Mutating a helical minibinder against a faba bean mTERF protein

The target is an mTERF protein from Vicia faba, possibly just one domain of it. The site is a largely hydrophobic surface formed by its N-terminal stretch and nearby helices, and the binder is a 63-residue design with two helices. All structures and mutation effects here are inferred from a computer model, not measured.

Target sequence: MLKIFTTTALAFLAKRSATKAQWDEKVETFKKWGWSDEQILETFKKHPFCMLVSPSKINAIMDFWVHHLGLDSLDLARAPGILQCSLEKRIIPRASVVQFLISKGLRRKDAGVYTPFVVSEKLFVEKFVKGFEEHSSDLIKLYEEKLNLADGRNGIQLV

Starting binder: SEPDKMVEFLKKRLRKLDKRFQELKANLDGMSGKEKKAAIKEMKEINKQVQQILVEYLEILIQ

This is the structural model for those sequences.
């Protein structure tokens, strides 16, 4: 699935003065979450598509990551692709599955935090939803419910 | 100004990339398997060039 970054980047550059103000707001957003100027610049030089993510989306993802999951905001400097993900359609549903696995002792708390969120939907379902025989039906039900809530429809089926 | 001229150059490059990306995307459904794979590869390369342009723009912003 290829995203159209050209159109978004053009809109981002279209009004330089407005873009500078939007950039300043974005920097202040990350600083609010404890990032330094150096961390912000390093992240955007290495992962420039993050420049296109709005402050409101940054705040929503950071709030969930820090306050709901209890994780460090600086984790996202090491995996900034997560900031480009849908909070409702990817981050929340996948976090629910990961938390279930941890609660059942099927995944360690210190396992890699990022992999569940960045892998393809096919790989995520294979490894995290359907990869645990005893819990597969519970995990399928949990994941489908979270995906259907995010979509507002009951059309998602994993069977 | 010199930074404004640099930004206009970046916008011109982006407009060319956008035109090509949209052309490829619009034609994907009518392509053969080989053509489709080549188009997707070119679209991915365009996205890499967009990243380069954004880094160049970031460097202008922080001056």
């Amino acid at each position: 699935m290829l995203k159209i970054f050209t159109t978004t980047a053009l809109a981002f550059l279209a009004k330089r003065s407005a873009t500078k103000a939007q950039w300043d707001e974005k920097v202040e957003t990350f600083k609010k979450w404890g990032w330094s100027d150096e961390q912000i610049l390093e992240t955007f030089k290495k992962h420039p598509f993050c420049m296109l993510v709005s402050p409101s989306k940054i705040n929503a993802i950071m709030d969930f990551w820090v306050h709901h999951l209890g994780l460090d905001s600086l984790d996202l400097a090491r995996a900034p692709g997560i900031l480009q993900c849908s909070l409702e359609k990817r981050i929340i549903p996948r976090a629910s599955v990961v938390q279930f696995l941890i609660s059942k002792g099927l995944r360690r708390k210190d396992a890699g935090v990022y992999t569940p969120f960045v892998v393809s939907e096919k790989l995520f379902v294979e490894k995290f939803v359907k990869g645990f025989e005893e819990h597969s039906s519970d995990l399928i039900k949990l994941y489908e419910e979270k995906l259907n809530l995010a979509d507002g429809r009951n059309g998602i089926q994993l069977v | 100004s010199e930074p404004d001229k640099m930004v206009e150059f970046l916008k011109k490059r982006l407009r060319k990339l956008d035109k090509r990306f949209q052309e490829l995307k619009a034609n994907l459904d009518g392509m053969s398997g080989k053509e489709k794979k080549a188009a997707i590869k070119e679209m991915k390369e365009i996205n890499k060039q967009v990243q380069q342009i954004l880094v160049e723009y970031l460097e202008i912003l922080i001056q």

At the start, the binder's first helix runs along target Thr6, Thr7, Leu10 and Leu13. Its second reaches from target Leu2 across Pro48 and Phe49 to Trp23. Each mutant is compared with the parent sequence, meaning the best design so far. Mutations always refer to the binder.

With Q22R and L54N, predicted affinity is far lower. In the parent, binder Gln22 hydrogen-bonds to target Thr7, and Leu54 sits against target Pro48, Phe49 and Leu52. The mutant cannot be placed reliably. A polar asparagine probably suits that greasy patch poorly, though either mutation could be responsible.

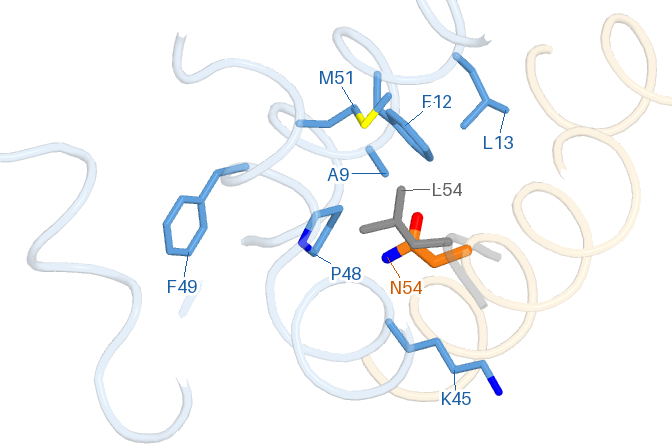
L54N near target Phe12, Pro48 and Phe49, with the old side chain gray, the new one orange and target residues blue. The close-ups each come from a single predicted structure, whose polar contacts are dashed; the text goes by what most predictions agree on, which may be fewer bonds.

L61R increases predicted affinity. The leucine lies against target Lys20 and Trp23. Arginine keeps the Trp23 contact and hydrogen-bonds to the backbone of target Ala18, while binder Tyr57 also reaches Trp23. A long side chain ending in hydrogen-bond donors seems to suit this spot. L61R joins the parent sequence.

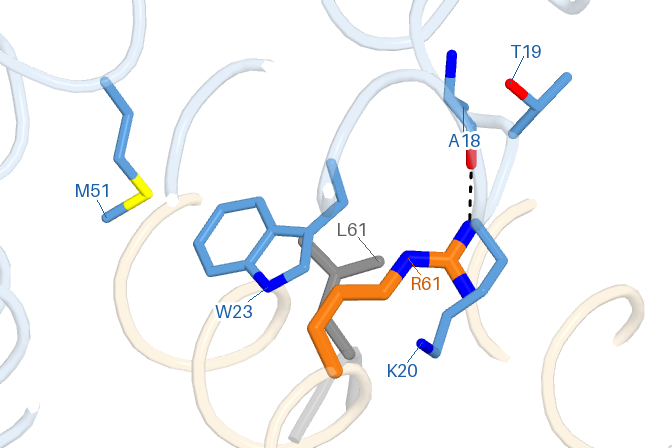
L61R with target Ala18, Lys20 and Trp23.

The I53V and R61H mutant underperforms badly in silico. Binder Ile53 only grazes target Leu13, and valine has no consistent contact. His61 still meets target Trp23 but lacks the bond to Ala18, probably because it is too short. That loss is the likelier cause.

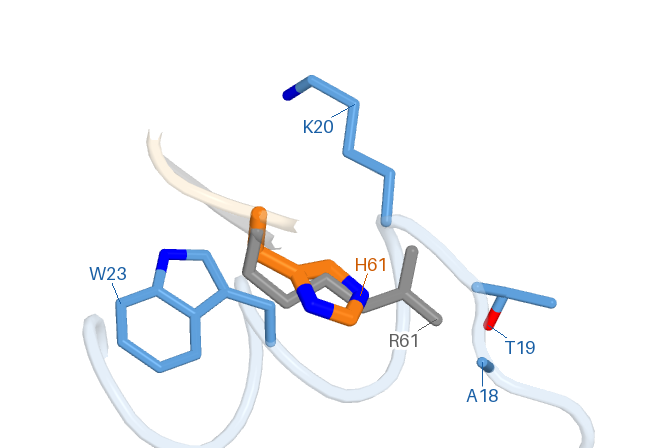
R61H with target Ala18, Thr19 and Trp23.

Together, F21A and K44R are expected to help. Binder Phe21 rests on target Ile4 and Thr6, which alanine hardly reaches, and Arg44 meets target Leu2 as lysine does. Binder Met43 and Asn47 now contact Ile4, and Asn47 adds a hydrogen bond to the backbone of target Phe5. Removing the ring may let the target's N-terminus settle against the second helix, but neither mutation is tested alone. Both are kept.

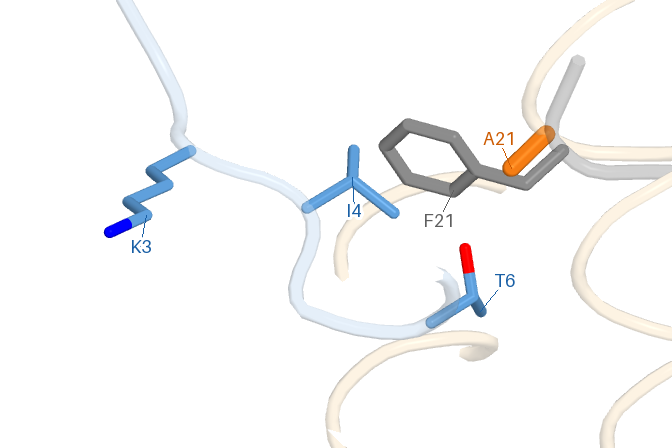
F21A with target Lys3, Ile4 and Thr6.

N47L with Y57M is much less likely to bind, by the model, and yields no trustworthy complex. Leucine's side chain cannot make Asn47's hydrogen bonds to the backbone of target Lys3 and Phe5. Methionine replaces a ring that touches target Phe12, Leu13, Ala18 and Trp23. Either loss could matter.

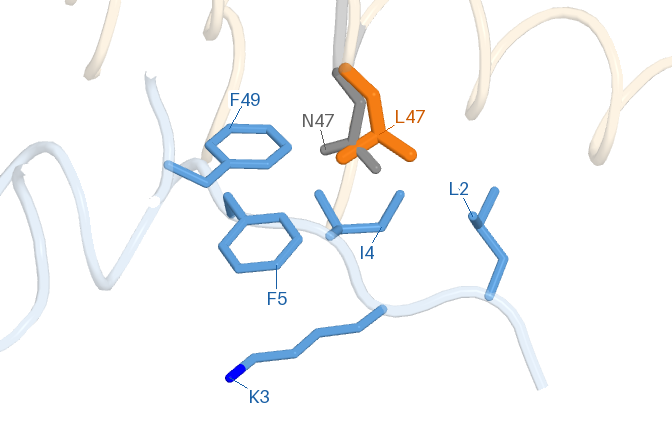
N47L laid onto the earlier design's pose, near target Lys3, Ile4 and Phe5.

Predicted affinity decreases sharply for L14F plus R61E. Phe14 touches the same target residues as leucine: Ala9, Leu10 and Leu13. Glu61 forms a salt bridge with target Arg16 but, having no side-chain donor, gives up the Ala18 backbone bond. The new charge pair apparently does not make up for the other changes.

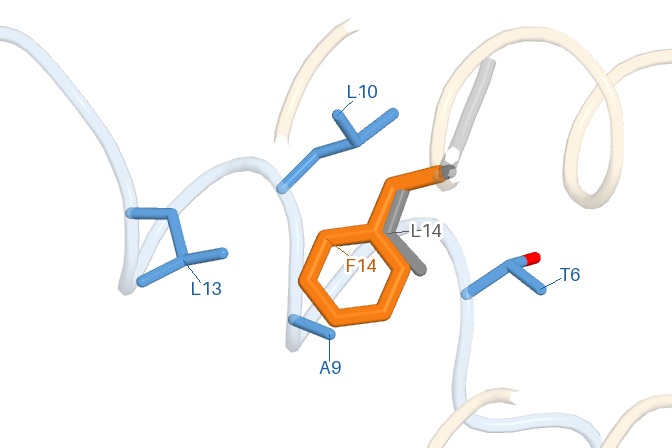
L14F with target Ala9, Leu10 and Leu13.

M43E is expected to hurt. Methionine lies against target Ile4, whereas glutamate shifts to Leu2 and Lys3 and hydrogen-bonds to the Lys3 backbone. Binder Asn47 also loses touch with Ile4. Nonpolar cover for that isoleucine seems worth more than the added bond.

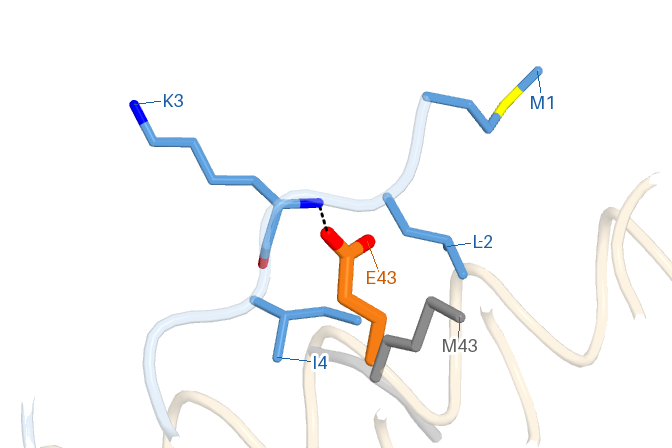
M43E with target Leu2, Lys3 and Ile4.

On its own, Y57M gives far lower predicted affinity, with no dependable binding mode. A flexible methionine probably cannot fill the space that tyrosine occupies among target Phe12, Leu13, Ala18 and Trp23. This mutation could account for the earlier result with N47L, leaving the effect of N47L unknown.

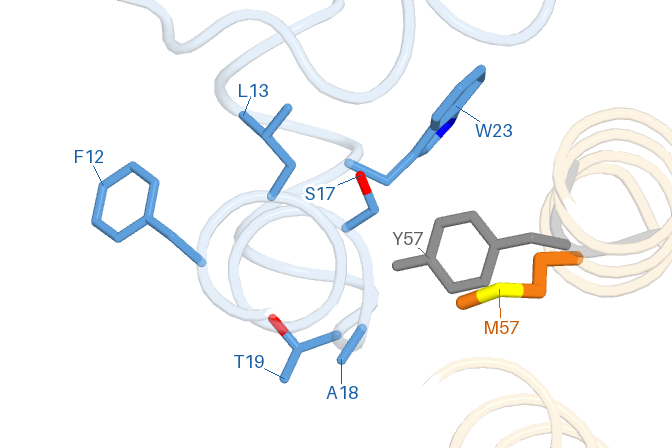
Y57M with target Phe12, Leu13, Ala18 and Trp23.

The K11R and I40T mutant outperforms the parent in silico. Binder Lys11 simply leans on target Leu13, while arginine also hydrogen-bonds to its backbone and reaches target Lys15. Position 40 only brushes target Leu2 either way, and binder Leu28 picks up target Met1. The arginine is the more plausible contributor, though it is not isolated. Both mutations carry forward.

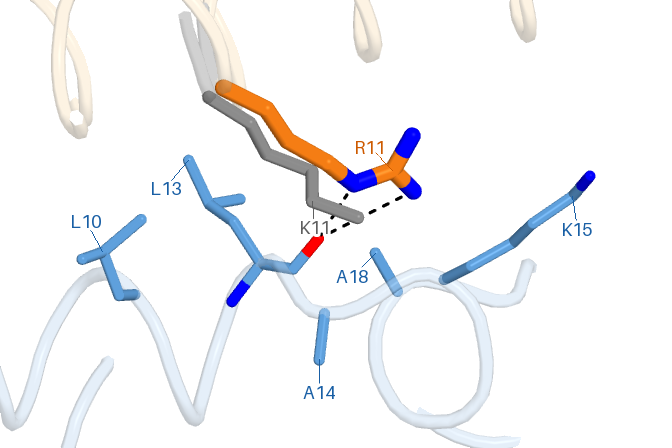
K11R with target Leu13, Ala14 and Lys15.

L17E and Q51E leave predicted affinity about the same. Position 17 stays at the fringe of target Thr6, and Glu51 lies on target Pro48 and Phe49 as glutamine does, presumably with its charge toward solvent. The parent stays.

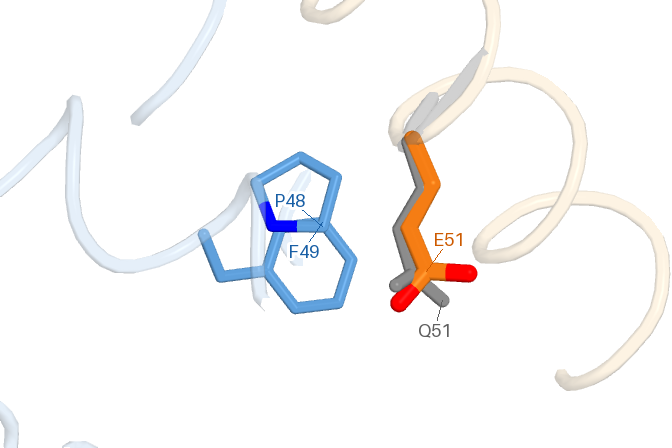
Q51E with target Pro48 and Phe49.

For L17K with L54K, predicted affinity falls steeply, and the model finds no convincing placement. Peripheral position 17 has just tolerated a charge, so suspicion falls on Lys54. It would put a charge among target Phe12, Pro48, Phe49 and Leu52, where leucine fits naturally.

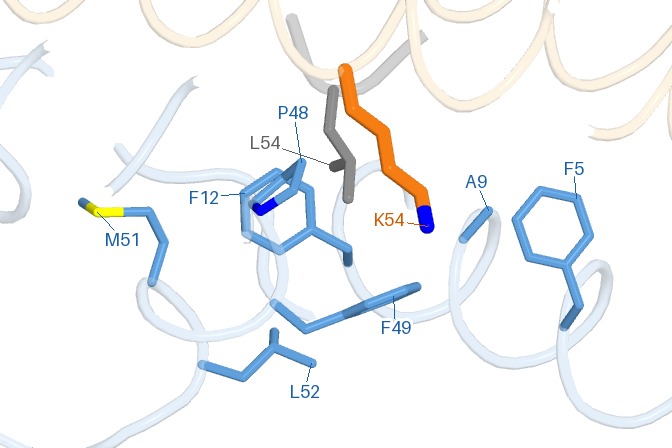
L54K with target Phe12, Pro48, Phe49 and Leu52.

L17V plus I46V performs about as well as the parent in silico. Before and after, position 17 skims target Thr6, and position 46 skims Ile4 and Thr6. Binder Asp18 loses its hydrogen bond to target Thr7 at no evident cost. Neither mutation is kept.

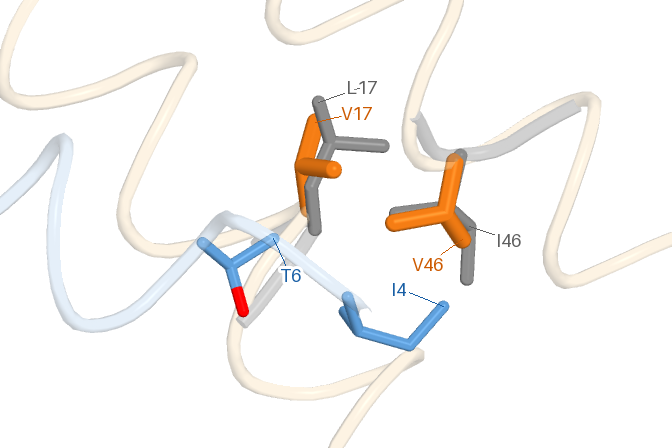
I46V and L17V with target Ile4 and Thr6.

Combining L58F and R61L is expected to hurt considerably. Binder Leu58 nestles among target Trp23, Leu41, Phe44, Lys45 and Met51, and the bulkier phenylalanine loses Phe44. Leu61 gives up the Ala18 backbone bond. Since leucine at 61 has already ranked below arginine, the cost of Phe58 is unclear.

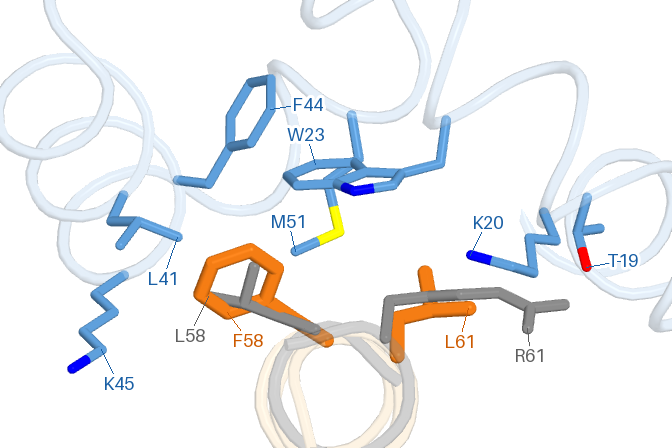
L58F and R61L with target Trp23, Leu41, Phe44 and Met51.

D18E with Y57F underperforms by a wide margin in silico. Binder Asp18 hydrogen-bonds to target Thr6 and Thr7, but the longer glutamate bonds only to Thr7. Phe57 retains the ring's other contacts but loses target Ala18, and binder Arg11 loses its backbone bond to Leu13. Aspartate's length, tyrosine's hydroxyl or both may matter.

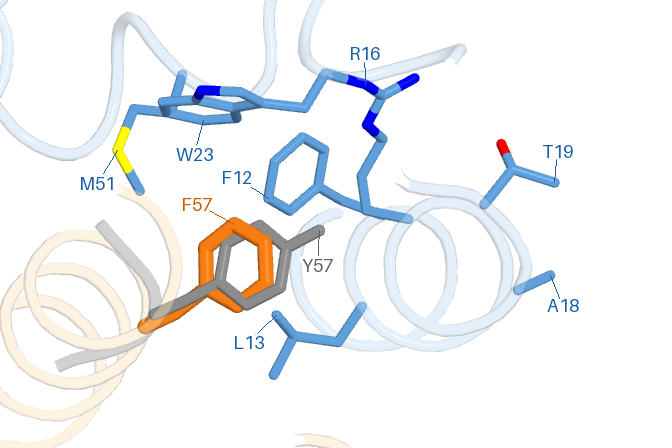
Y57F with target Phe12, Leu13, Ala18 and Trp23.

Predicted affinity is lower with L14I and R61Q. Isoleucine preserves leucine's contacts with target Thr6, Ala9 and Leu10. Gln61 keeps Trp23 but loses Thr19 and the Ala18 bond. Glutamine can donate hydrogen bonds, so its shorter reach may be the problem.

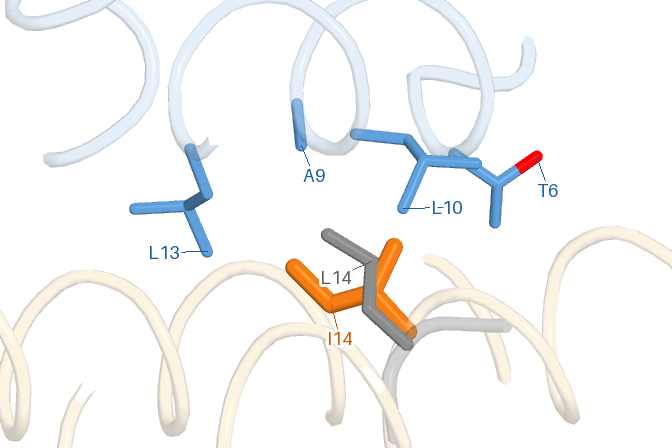
L14I with target Thr6, Ala9 and Leu10.

L14F and D18N make binding far less likely, by the model. Phe14 trades target Thr6 for Leu13. Asn18 still hydrogen-bonds to Thr6 and Thr7, even adding a bond to the Thr7 backbone, but leaves Leu10. These modest shifts do not readily explain so large a drop, although both mutants containing Phe14 fare badly.

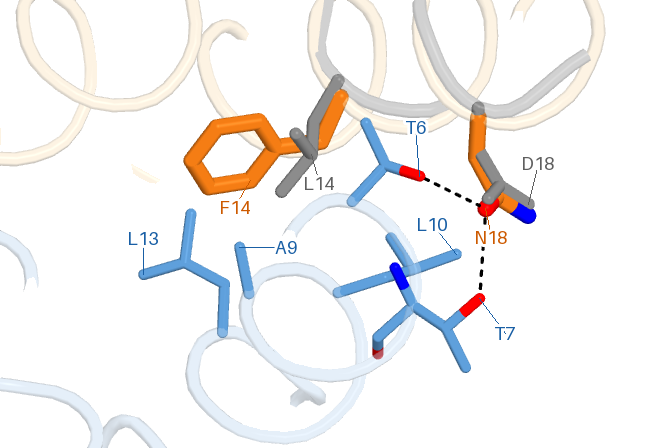
D18N and L14F with target Thr6, Thr7, Leu10 and Leu13.

With R44K and R61L, both returns to starting residues, predicted affinity decreases greatly. Lys44 touches target Leu2 just as arginine does. Leu61 contacts target Ala18 and Trp23 without the backbone bond, and binder Tyr57 loses Ala18. The pattern again points to Arg61, though position 44 may contribute.

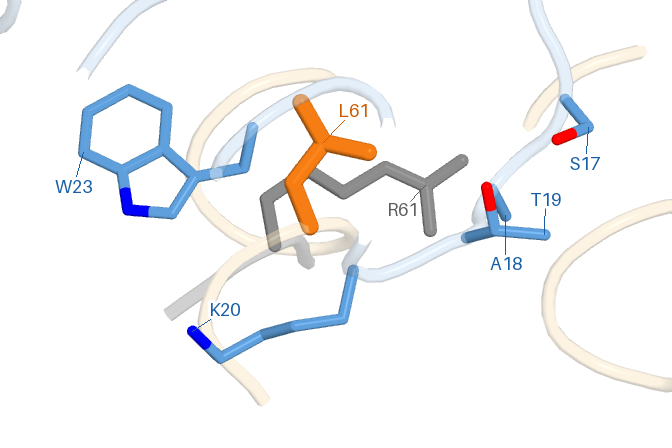
R61L with target Ala18, Thr19 and Trp23.

The best design overall carries K11R, F21A, I40T, K44R and L61R. Its predicted affinity is far higher than the starting binder's, and its interface is modelled with confidence.

Final binder: SEPDKMVEFLRKRLRKLDKRAQELKANLDGMSGKEKKAATKEMREINKQVQQILVEYLEIRIQ

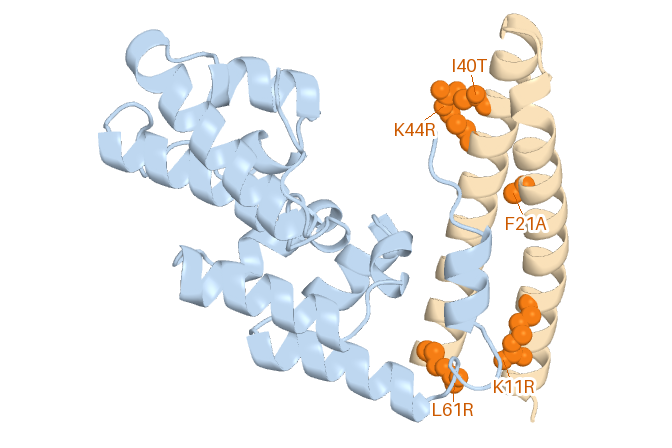
The final complex, with the target pale blue, the binder pale orange and side chains that differ from the start as orange spheres.

For this target, the predictions favor a hydrophobic center bordered by hydrogen bonds to exposed backbone. Single mutations give the clearest support to binder Tyr57 beside target Phe12 and Trp23, Arg61 reaching the Ala18 backbone, and nonpolar Met43 over Ile4.

Paired mutations and contacts suggest leucines at binder positions 54 and 58, an aliphatic residue at 14, Asp18 by target Thr6 and Thr7, and Asn47 and Arg11 bonding to target backbone. A small residue at 21 with Arg44 is also favored. Positions 17, 46 and 51 accept some variation.

The predictions argue against methionine at 57, glutamate at 43 and shorter replacements for Arg61. With less certainty, they also discourage polar or charged residues at 54 and phenylalanine at 14 or 58.